User: The target is a bacterial nucleotidyltransferase domain-containing protein: MYGLLDKDLEYILKGLSKFLQIEKALIFGSRAIGNYKKGSDIDLTIVGSEINDNILRELYDYLNEVCPIPYFFDLLHYENISNEKLKKHIDDYGKIIYNR
The starting nanobody, numbered sequentially, is: QVQLVESGGGLVQPGGSLRLSCAASGFIRYSGFMNWVRQPPGKGLEWVSGIISNGAFTTYADSVEGRFTIIRDNDKKMVYLQMTSLKTEDTAVYYCAKDKFGSGTSSNDPDAYDSEGQGTQVTVSS

Co-folded model of the target and the binder:
Amino acid sequence: MYGLLDKDLEYILKGLSKFLQIEKALIFGSRAIGNYKKGSDIDLTIVGSEINDNILRELYDYLNEVCPIPYFFDLLHYENISNEKLKKHIDDYGKIIYNR
Amino acid sequence: QVQLVESGGGLVQPGGSLRLSCAASGFIRYSGFMNWVRQPPGKGLEWVSGIISNGAFTTYADSVEGRFTIIRDNDKKMVYLQMTSLKTEDTAVYYCAKDKFGSGTSSNDPDAYDSEGQGTQVTVSS
């Protein structure tokens, strides 16, 4: 799913569940559309008004340095996104992978 | 210590084309939402275009859509702006700018960016 093994997704969900402030998470970009190349980064946005910079950094470090997933993650905080066209892209094509 | 260096500006006639380059250094991993912003003479900063880390999504200000193309090459740590059908209104100093961590920022506010270069001048004149 999204070019990820079931095991890869399990690791991602485990990381997300560590933080009560994360209410929802979506994959967007090429993996959500299905036009990704092998080795493409994973575009992930997390939703939650109480997510702070420390939570973002901790999740980023977990996904990119701890998880045995052979892909790099780009991580956005949905409420911080100021680009309206990017936000619309996430709204229209983003695939929910996590709901608390 | 992210450093961004713009180049490729110059003098061009209306209707002409120009390709700007942005070379990045100081990244442990070259990532983030990358932007071109511009400052026309005597005016404030204006967001032009942005591209997500893997290059799969690009976005443009309405004033340049259809004429400008943003491209990134992560292996070379480069972002490009291919400009065509240039107008006198496109005259500005162009800056390459990186969003703040986790923000996906594209803004006319220079404080919205973690990093930007020194700029490259584009002049569109007869």
């Amino acid at each position: 799913m999204y070019g990820l093994l079931d095991k890869d997704l399990e690791y991602i969900l485990k990381g997300l569940s560590k933080f009560l402030q994360i209410e929802k998470a979506l994959i967007f970009g090429s993996r959500a559309i299905g036009n990704y190349k092998k080795g493409s980064d994973i575009d992930l946005t997390i939703v939650g008004s109480e997510i702070n910079d420390n939570i973002l950094r901790e999740l980023y470090d977990y996904l990119n340095e701890v998880c045995p997933i052979p892909y790099f993650f780009d991580l956005l905080h949905y409420e911080n996104i100021s680009n309206e066209k990017l936000k619309k892209h996430i709204d229209d094509y983003g695939k929910i992978i996590y709901n608390r | 210590q992210v450093q961004l260096v713009e180049s490729g500006g110059g003098l061009v006639q209306p209707g002409g084309s120009l390709r700007l380059s942005c070379a990045a250094s100081g990244f442990i991993r070259y990532s983030g939402f990358m932007n071109w912003v511009r400052q026309p003479p005597g005016k404030g900063l204006e967001w032009v275009s942005g591209i997500i880390s893997n290059g799969a999504f690009t976005t443009y200000a309405d004033s340049v859509e259809g004429r400008f193309t943003i491209i990134r090459d992560n292996d070379k740590k480069m972002v490009y702006l291919q400009m065509t059908s240039l107008k006198t209104e496109d005259t500005a100093v162009y800056y390459c700018a990186k969003d703040k961590f986790g923000s996906g920022t594209s803004s006319n506010d220079p404080d919205a960016y973690d990093s930007e270069g020194q700029g490259t001048q584009v002049t569109v004149s007869s």

Reply: All structures and binding changes here are computational predictions, not measurements.

User: The first step is D99I, where binder Asp99 grazes target Leu76. Estimate whether it improves, impairs, or maintains binding.

Reply: It likely impairs predicted binding. The mutant cannot be placed reliably on the target, so the cause is unclear.

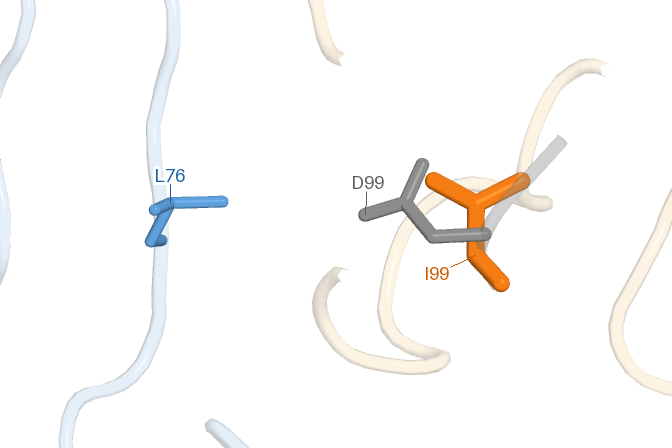
D99I beside target Leu76, with the old side chain gray, the new one orange and target residues blue. The close-ups each come from a single predicted structure, whose polar contacts are dashed; only those that persist from model to model count as bonds in the text.

User: Binder Ile52 lightly touches target Phe28, Gly29, Asp43 and Leu86. Does I52H undermine what the parent sequence does well?

Reply: No, it is predicted to keep pace. Histidine rests against target Asp74, and gains and losses elsewhere may cancel out.

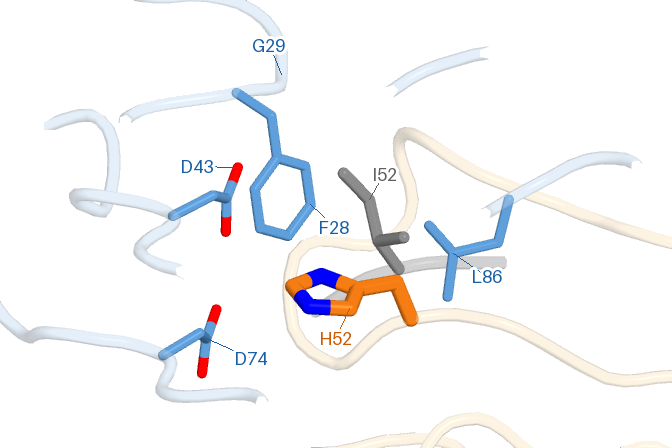
I52H among target Phe28, Gly29, Asp43, Asp74 and Leu86.

User: Binder Asn54 hydrogen-bonds to target Asp43. What's the binding outcome of N54S?

Reply: A large predicted improvement, making this the parent sequence. Serine keeps that bond and fits against target Asp41, while binder Ser31 and Phe33 reach target Leu75 and Asn83, respectively. A few contacts go, but a compact hydroxyl group may suit this acidic patch.

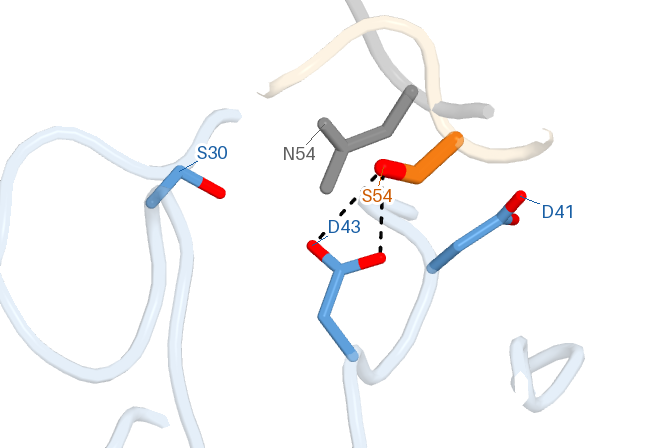
N54S with target Ser30, Asp41 and Asp43.

User: Binder Tyr30 skims target Tyr60, Phe72 and Asp74. Is Y30M likely to improve, impair, or maintain binding?

Reply: It is expected to maintain it, and is not kept. Methionine makes no lasting contact, and shifts elsewhere appear to balance.

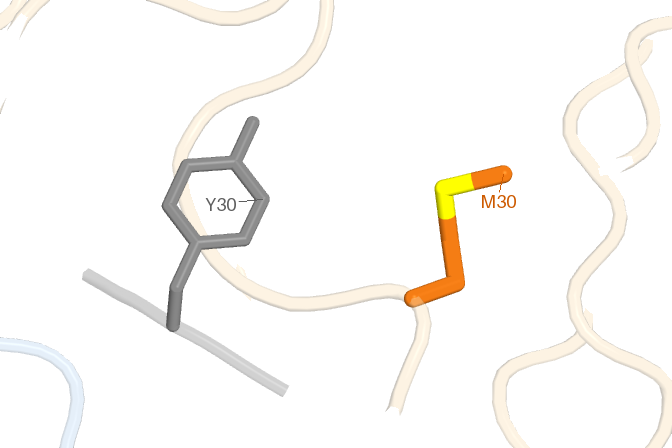
Y30M, with the old binder overlaid on the new pose and no target residue close enough to draw.

User: Binder Ser54 sits against target Asp41 and bonds to Asp43. Does S54T undermine binding?

Reply: Yes, in the prediction it does. Threonine keeps both contacts, but its extra methyl may nudge the loop, since the newly gained contacts with target Leu75 and Asn83 disappear.

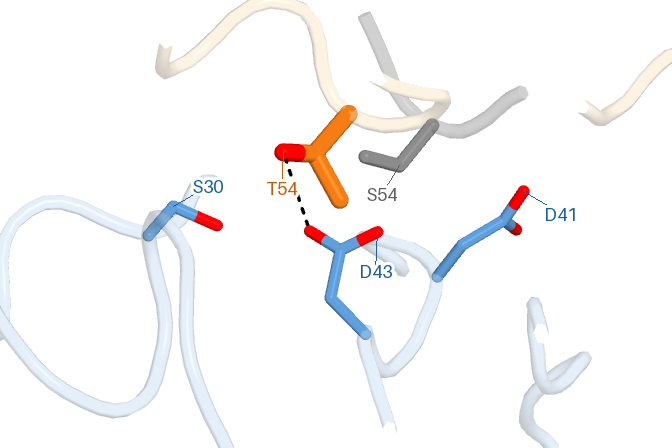
S54T with target Ser30, Asp41 and Asp43.

User: Binder Ile52 now brushes target Phe28, Asp43 and Asp74. What comes of I52T?

Reply: No meaningful shift in computed binding, so isoleucine stays. Threonine only grazes target Asp74, and its similar branched shape may let it stand in.

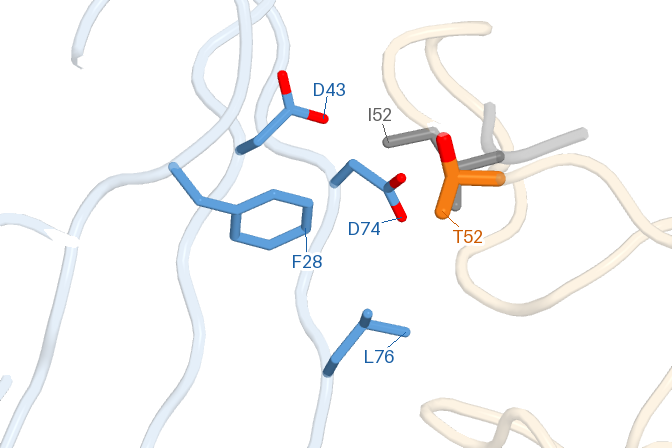
I52T among target Phe28, Asp43, Asp74 and Leu76.

User: Binder Thr59 has faint contact with target Asn83 and Lys85. Estimate the effect of T59N.

Reply: It likely impairs modelled binding. Asparagine gains a hydrogen bond to target Asn83, but binder Phe33 and Ser54 lose their packing against target Asn83 and Asp41, which may outweigh it.

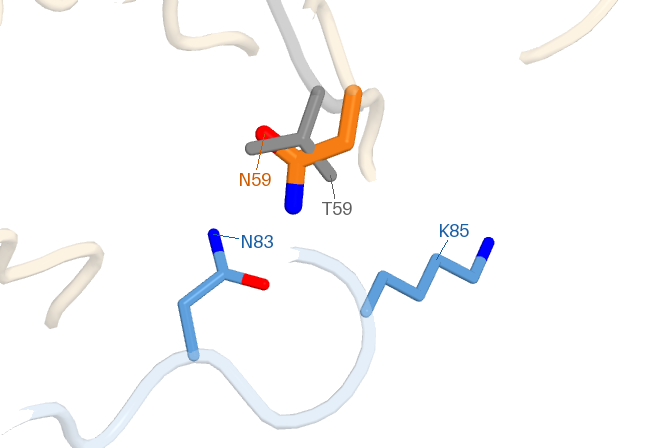
T59N beside target Asn83 and Lys85.

User: Binder Ala56 lies against target Gly29. Does A56K undermine the parent sequence?

Reply: Yes, predicted binding weakens. Lysine meets target Ser30 instead, and contacts with target Leu75 and Asn83 are lost. A long side chain probably fits poorly so near this target loop.

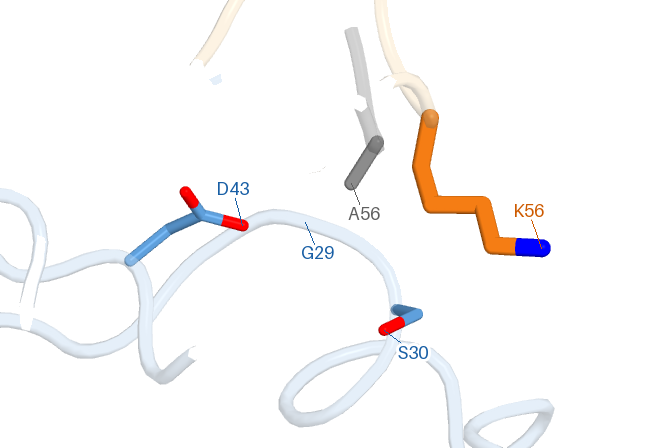
A56K with target Gly29, Ser30 and Asp43.

User: Binder Phe33 presses against target Asn83 and Leu86. What's the outcome of F33I?

Reply: A predicted improvement, and the mutation is carried forward. Isoleucine makes a hydrophobic contact with target Leu76, while binder Ile52 and Ser54 gain contacts with target Asp43. The smaller side chain may let that region settle closer, although the hold on target Leu75 goes.

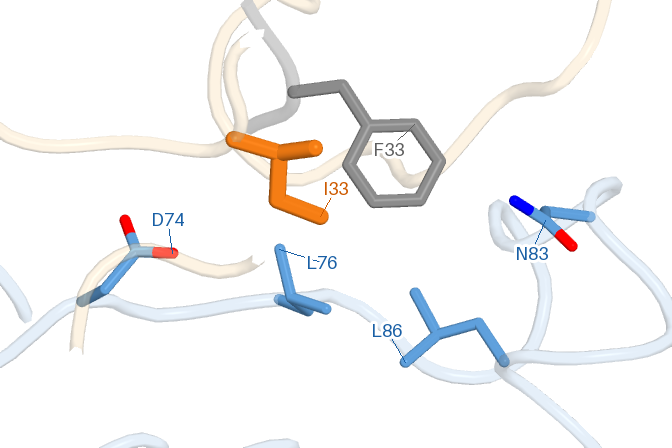
F33I among target Asp74, Leu76, Asn83 and Leu86.

User: Binder Tyr30 now has no stable target contact. Estimate whether Y30L improves, impairs, or maintains binding.

Reply: It likely improves computed binding, and joins the parent sequence. Leucine has no stable contact either, so the interface does not explain the gain.

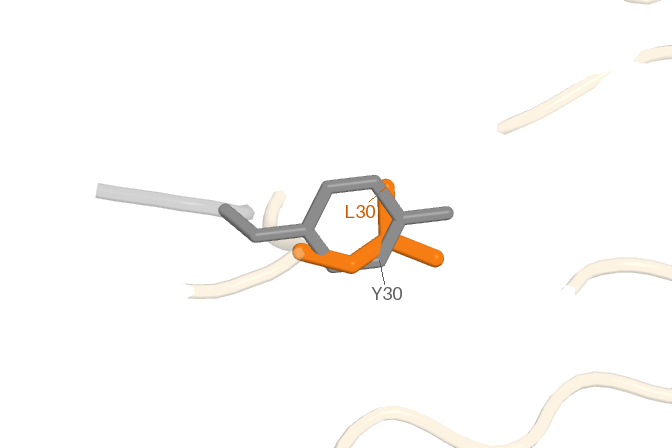
Y30L, with no target residue close enough to draw.

User: Binder Phe57 nestles against target Lys85, Leu86 and His89. Does F57R undermine that fit?

Reply: Yes, predicted binding falls sharply. Of the three, arginine keeps only His89. It probably cannot replace the ring's broad nonpolar face, and its charge may be unwelcome near target Lys85.

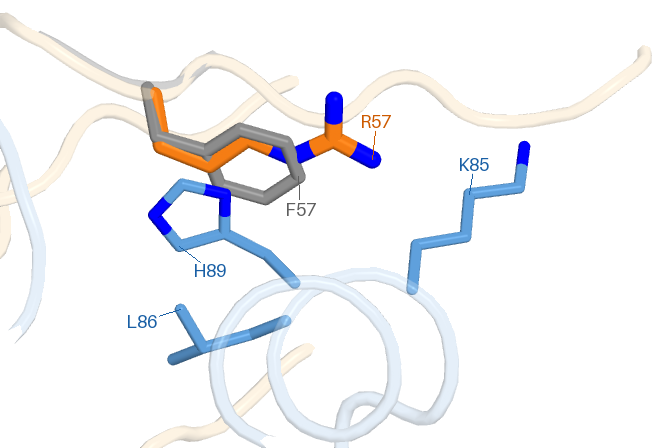
F57R with target Lys85, Leu86 and His89.

User: The next step is A56G, with binder Ala56 now against target Gly29 and Ser30. What's the outcome?

Reply: An improvement in modelled binding, so it is kept. Glycine just brushes target Ser30 and Ile33. Together with the lysine result, this suggests that minimal bulk or backbone freedom helps here.

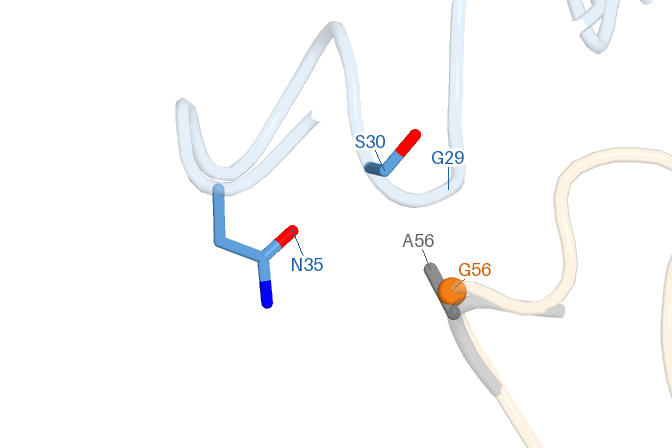
A56G near target Gly29, Ser30 and Asn35.

User: Binder Ile52 now leans on target Phe28 and Asp43. What is your estimate for I52S?

Reply: It is expected to impair binding severely. Serine hydrogen-bonds to target Asp43 but leaves Phe28. Since histidine and threonine are tolerated in earlier parent sequences, serine may be too small, or this packing may matter more now.

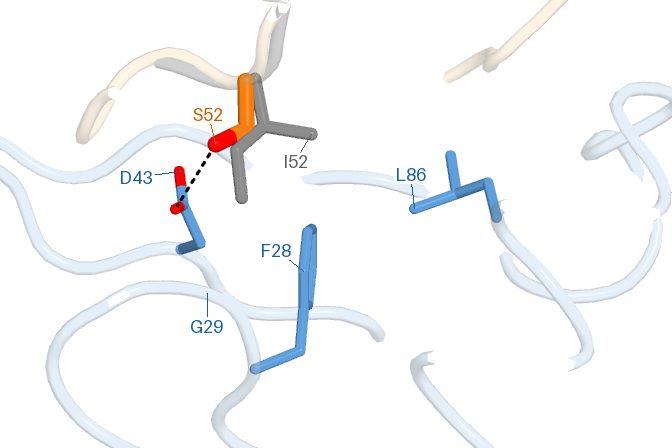
I52S among target Phe28, Gly29, Asp43 and Leu86.

User: Binder Ser54 touches target Asp41 and bonds to Asp43 through both backbone and side chain. Does S54R undermine this?

Reply: Yes, the predicted loss is large. Despite its complementary charge, arginine finds no lasting partner, and binder Ser53 and Asn74 lose their bonds to target Asp43 and Asp41. It is probably too bulky for the site.

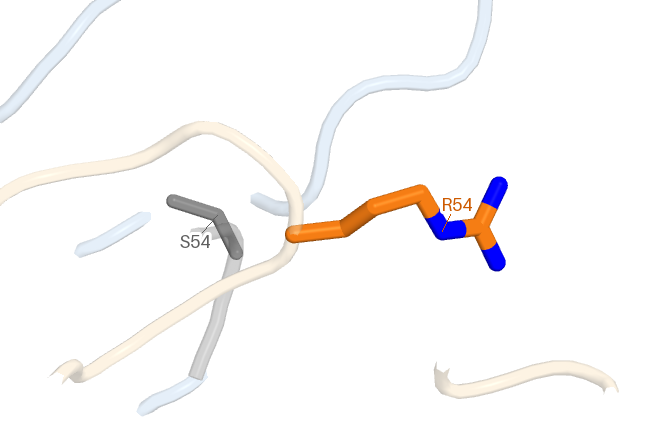
S54R, with the old binder overlaid on the new pose and no target residue close enough to draw.

User: From the same serine contacts, what's the outcome of S54N?

Reply: A reduction in predicted binding. Asparagine hydrogen-bonds to target Ser30, Asp43 and the Asp41 backbone, but binder Asn74 loses its bond to Asp41. The added bonds may not repay the cost of accommodating the amide.

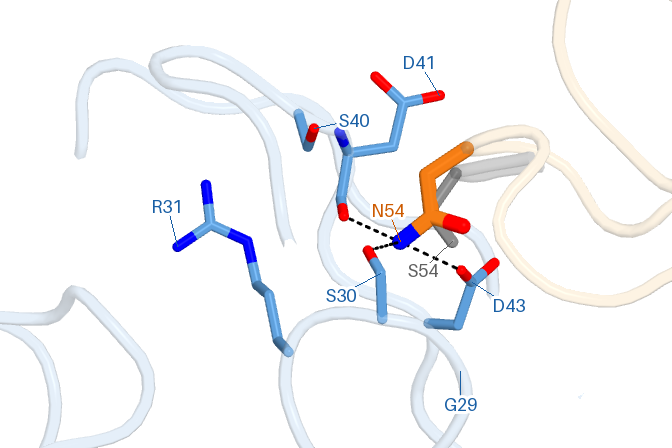
S54N with target residues including Ser30, Asp41 and Asp43.

User: S54D also replaces that serine at target Asp41 and Asp43. Does it improve, impair, or maintain binding?

Reply: It likely maintains computed binding, so serine stays. Aspartate keeps contact with both and bonds to the side chain and backbone of target Ser30, perhaps offsetting repulsion from Asp43. Unlike the similarly sized asparagine, it preserves the bond from binder Asn74.

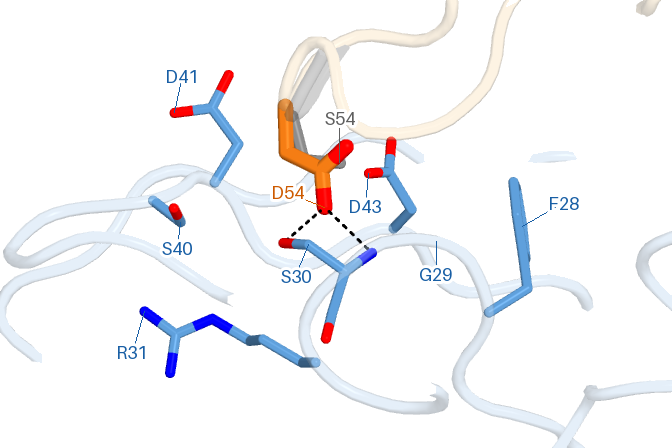
S54D with target residues including Ser30, Arg31, Asp41 and Asp43.

User: Binder Phe57 still covers target Lys85, Leu86 and His89. Does F57Y undermine that?

Reply: No, it keeps pace in the prediction, and is not adopted. The ring retains all three contacts, and a new hydrogen bond to the target's Lys85 backbone seems to add little.

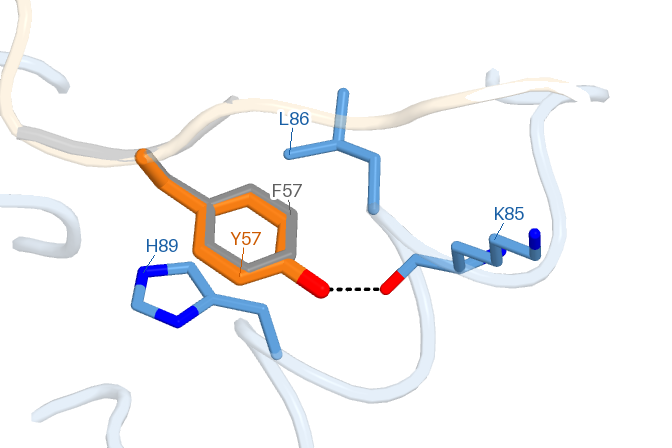
F57Y with target Lys85, Leu86 and His89.

User: Which design is best overall?

Reply: The one combining Y30L, F33I, N54S and A56G, predicted to bind far better than the start: QVQLVESGGGLVQPGGSLRLSCAASGFIRLSGIMNWVRQPPGKGLEWVSGIISSGGFTTYADSVEGRFTIIRDNDKKMVYLQMTSLKTEDTAVYYCAKDKFGSGTSSNDPDAYDSEGQGTQVTVSS

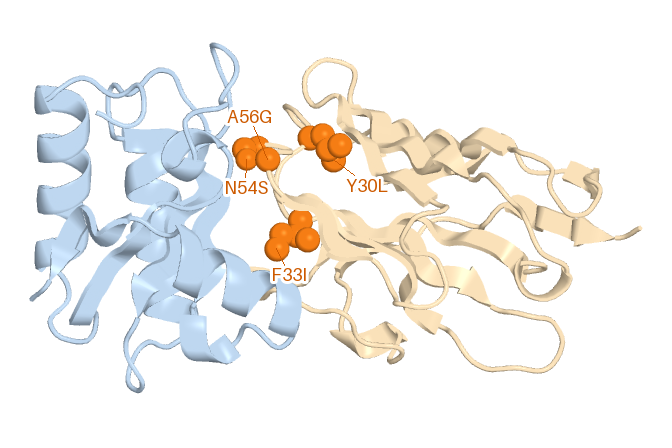
The final complex, with the target pale blue, the binder pale orange and side chains that differ from the start as orange spheres.

User: What does this target want from a binder?

Reply: The predictions favor a compact binder loop against target Asp41 and Asp43, with serine or aspartate at 54, glycine at 56, and enough bulk at 52 to reach target Phe28, as isoleucine does. They also favor an aromatic ring at 57 over target Lys85, Leu86 and His89, isoleucine at 33 against target Leu76, and, for unclear reasons, leucine at 30.

Several unmutated positions also carry the modelled interface. Binder Arg29 forms a salt bridge with target Asp41, and binder Asp62 and Glu65 pair with target Lys85. Binder Phe101 lies on target Leu56, Arg57 and Tyr60, while binder Gly102 and Gly104 make backbone bonds to target His77, Ser82 and Asn83.

The predictions most disfavor arginine at binder positions 54 or 57 and serine at 52. They also count against threonine or asparagine at 54, lysine at 56, asparagine at 59 and isoleucine at 99. Fit appears to matter more here than an extra hydrogen bond or an opposite charge.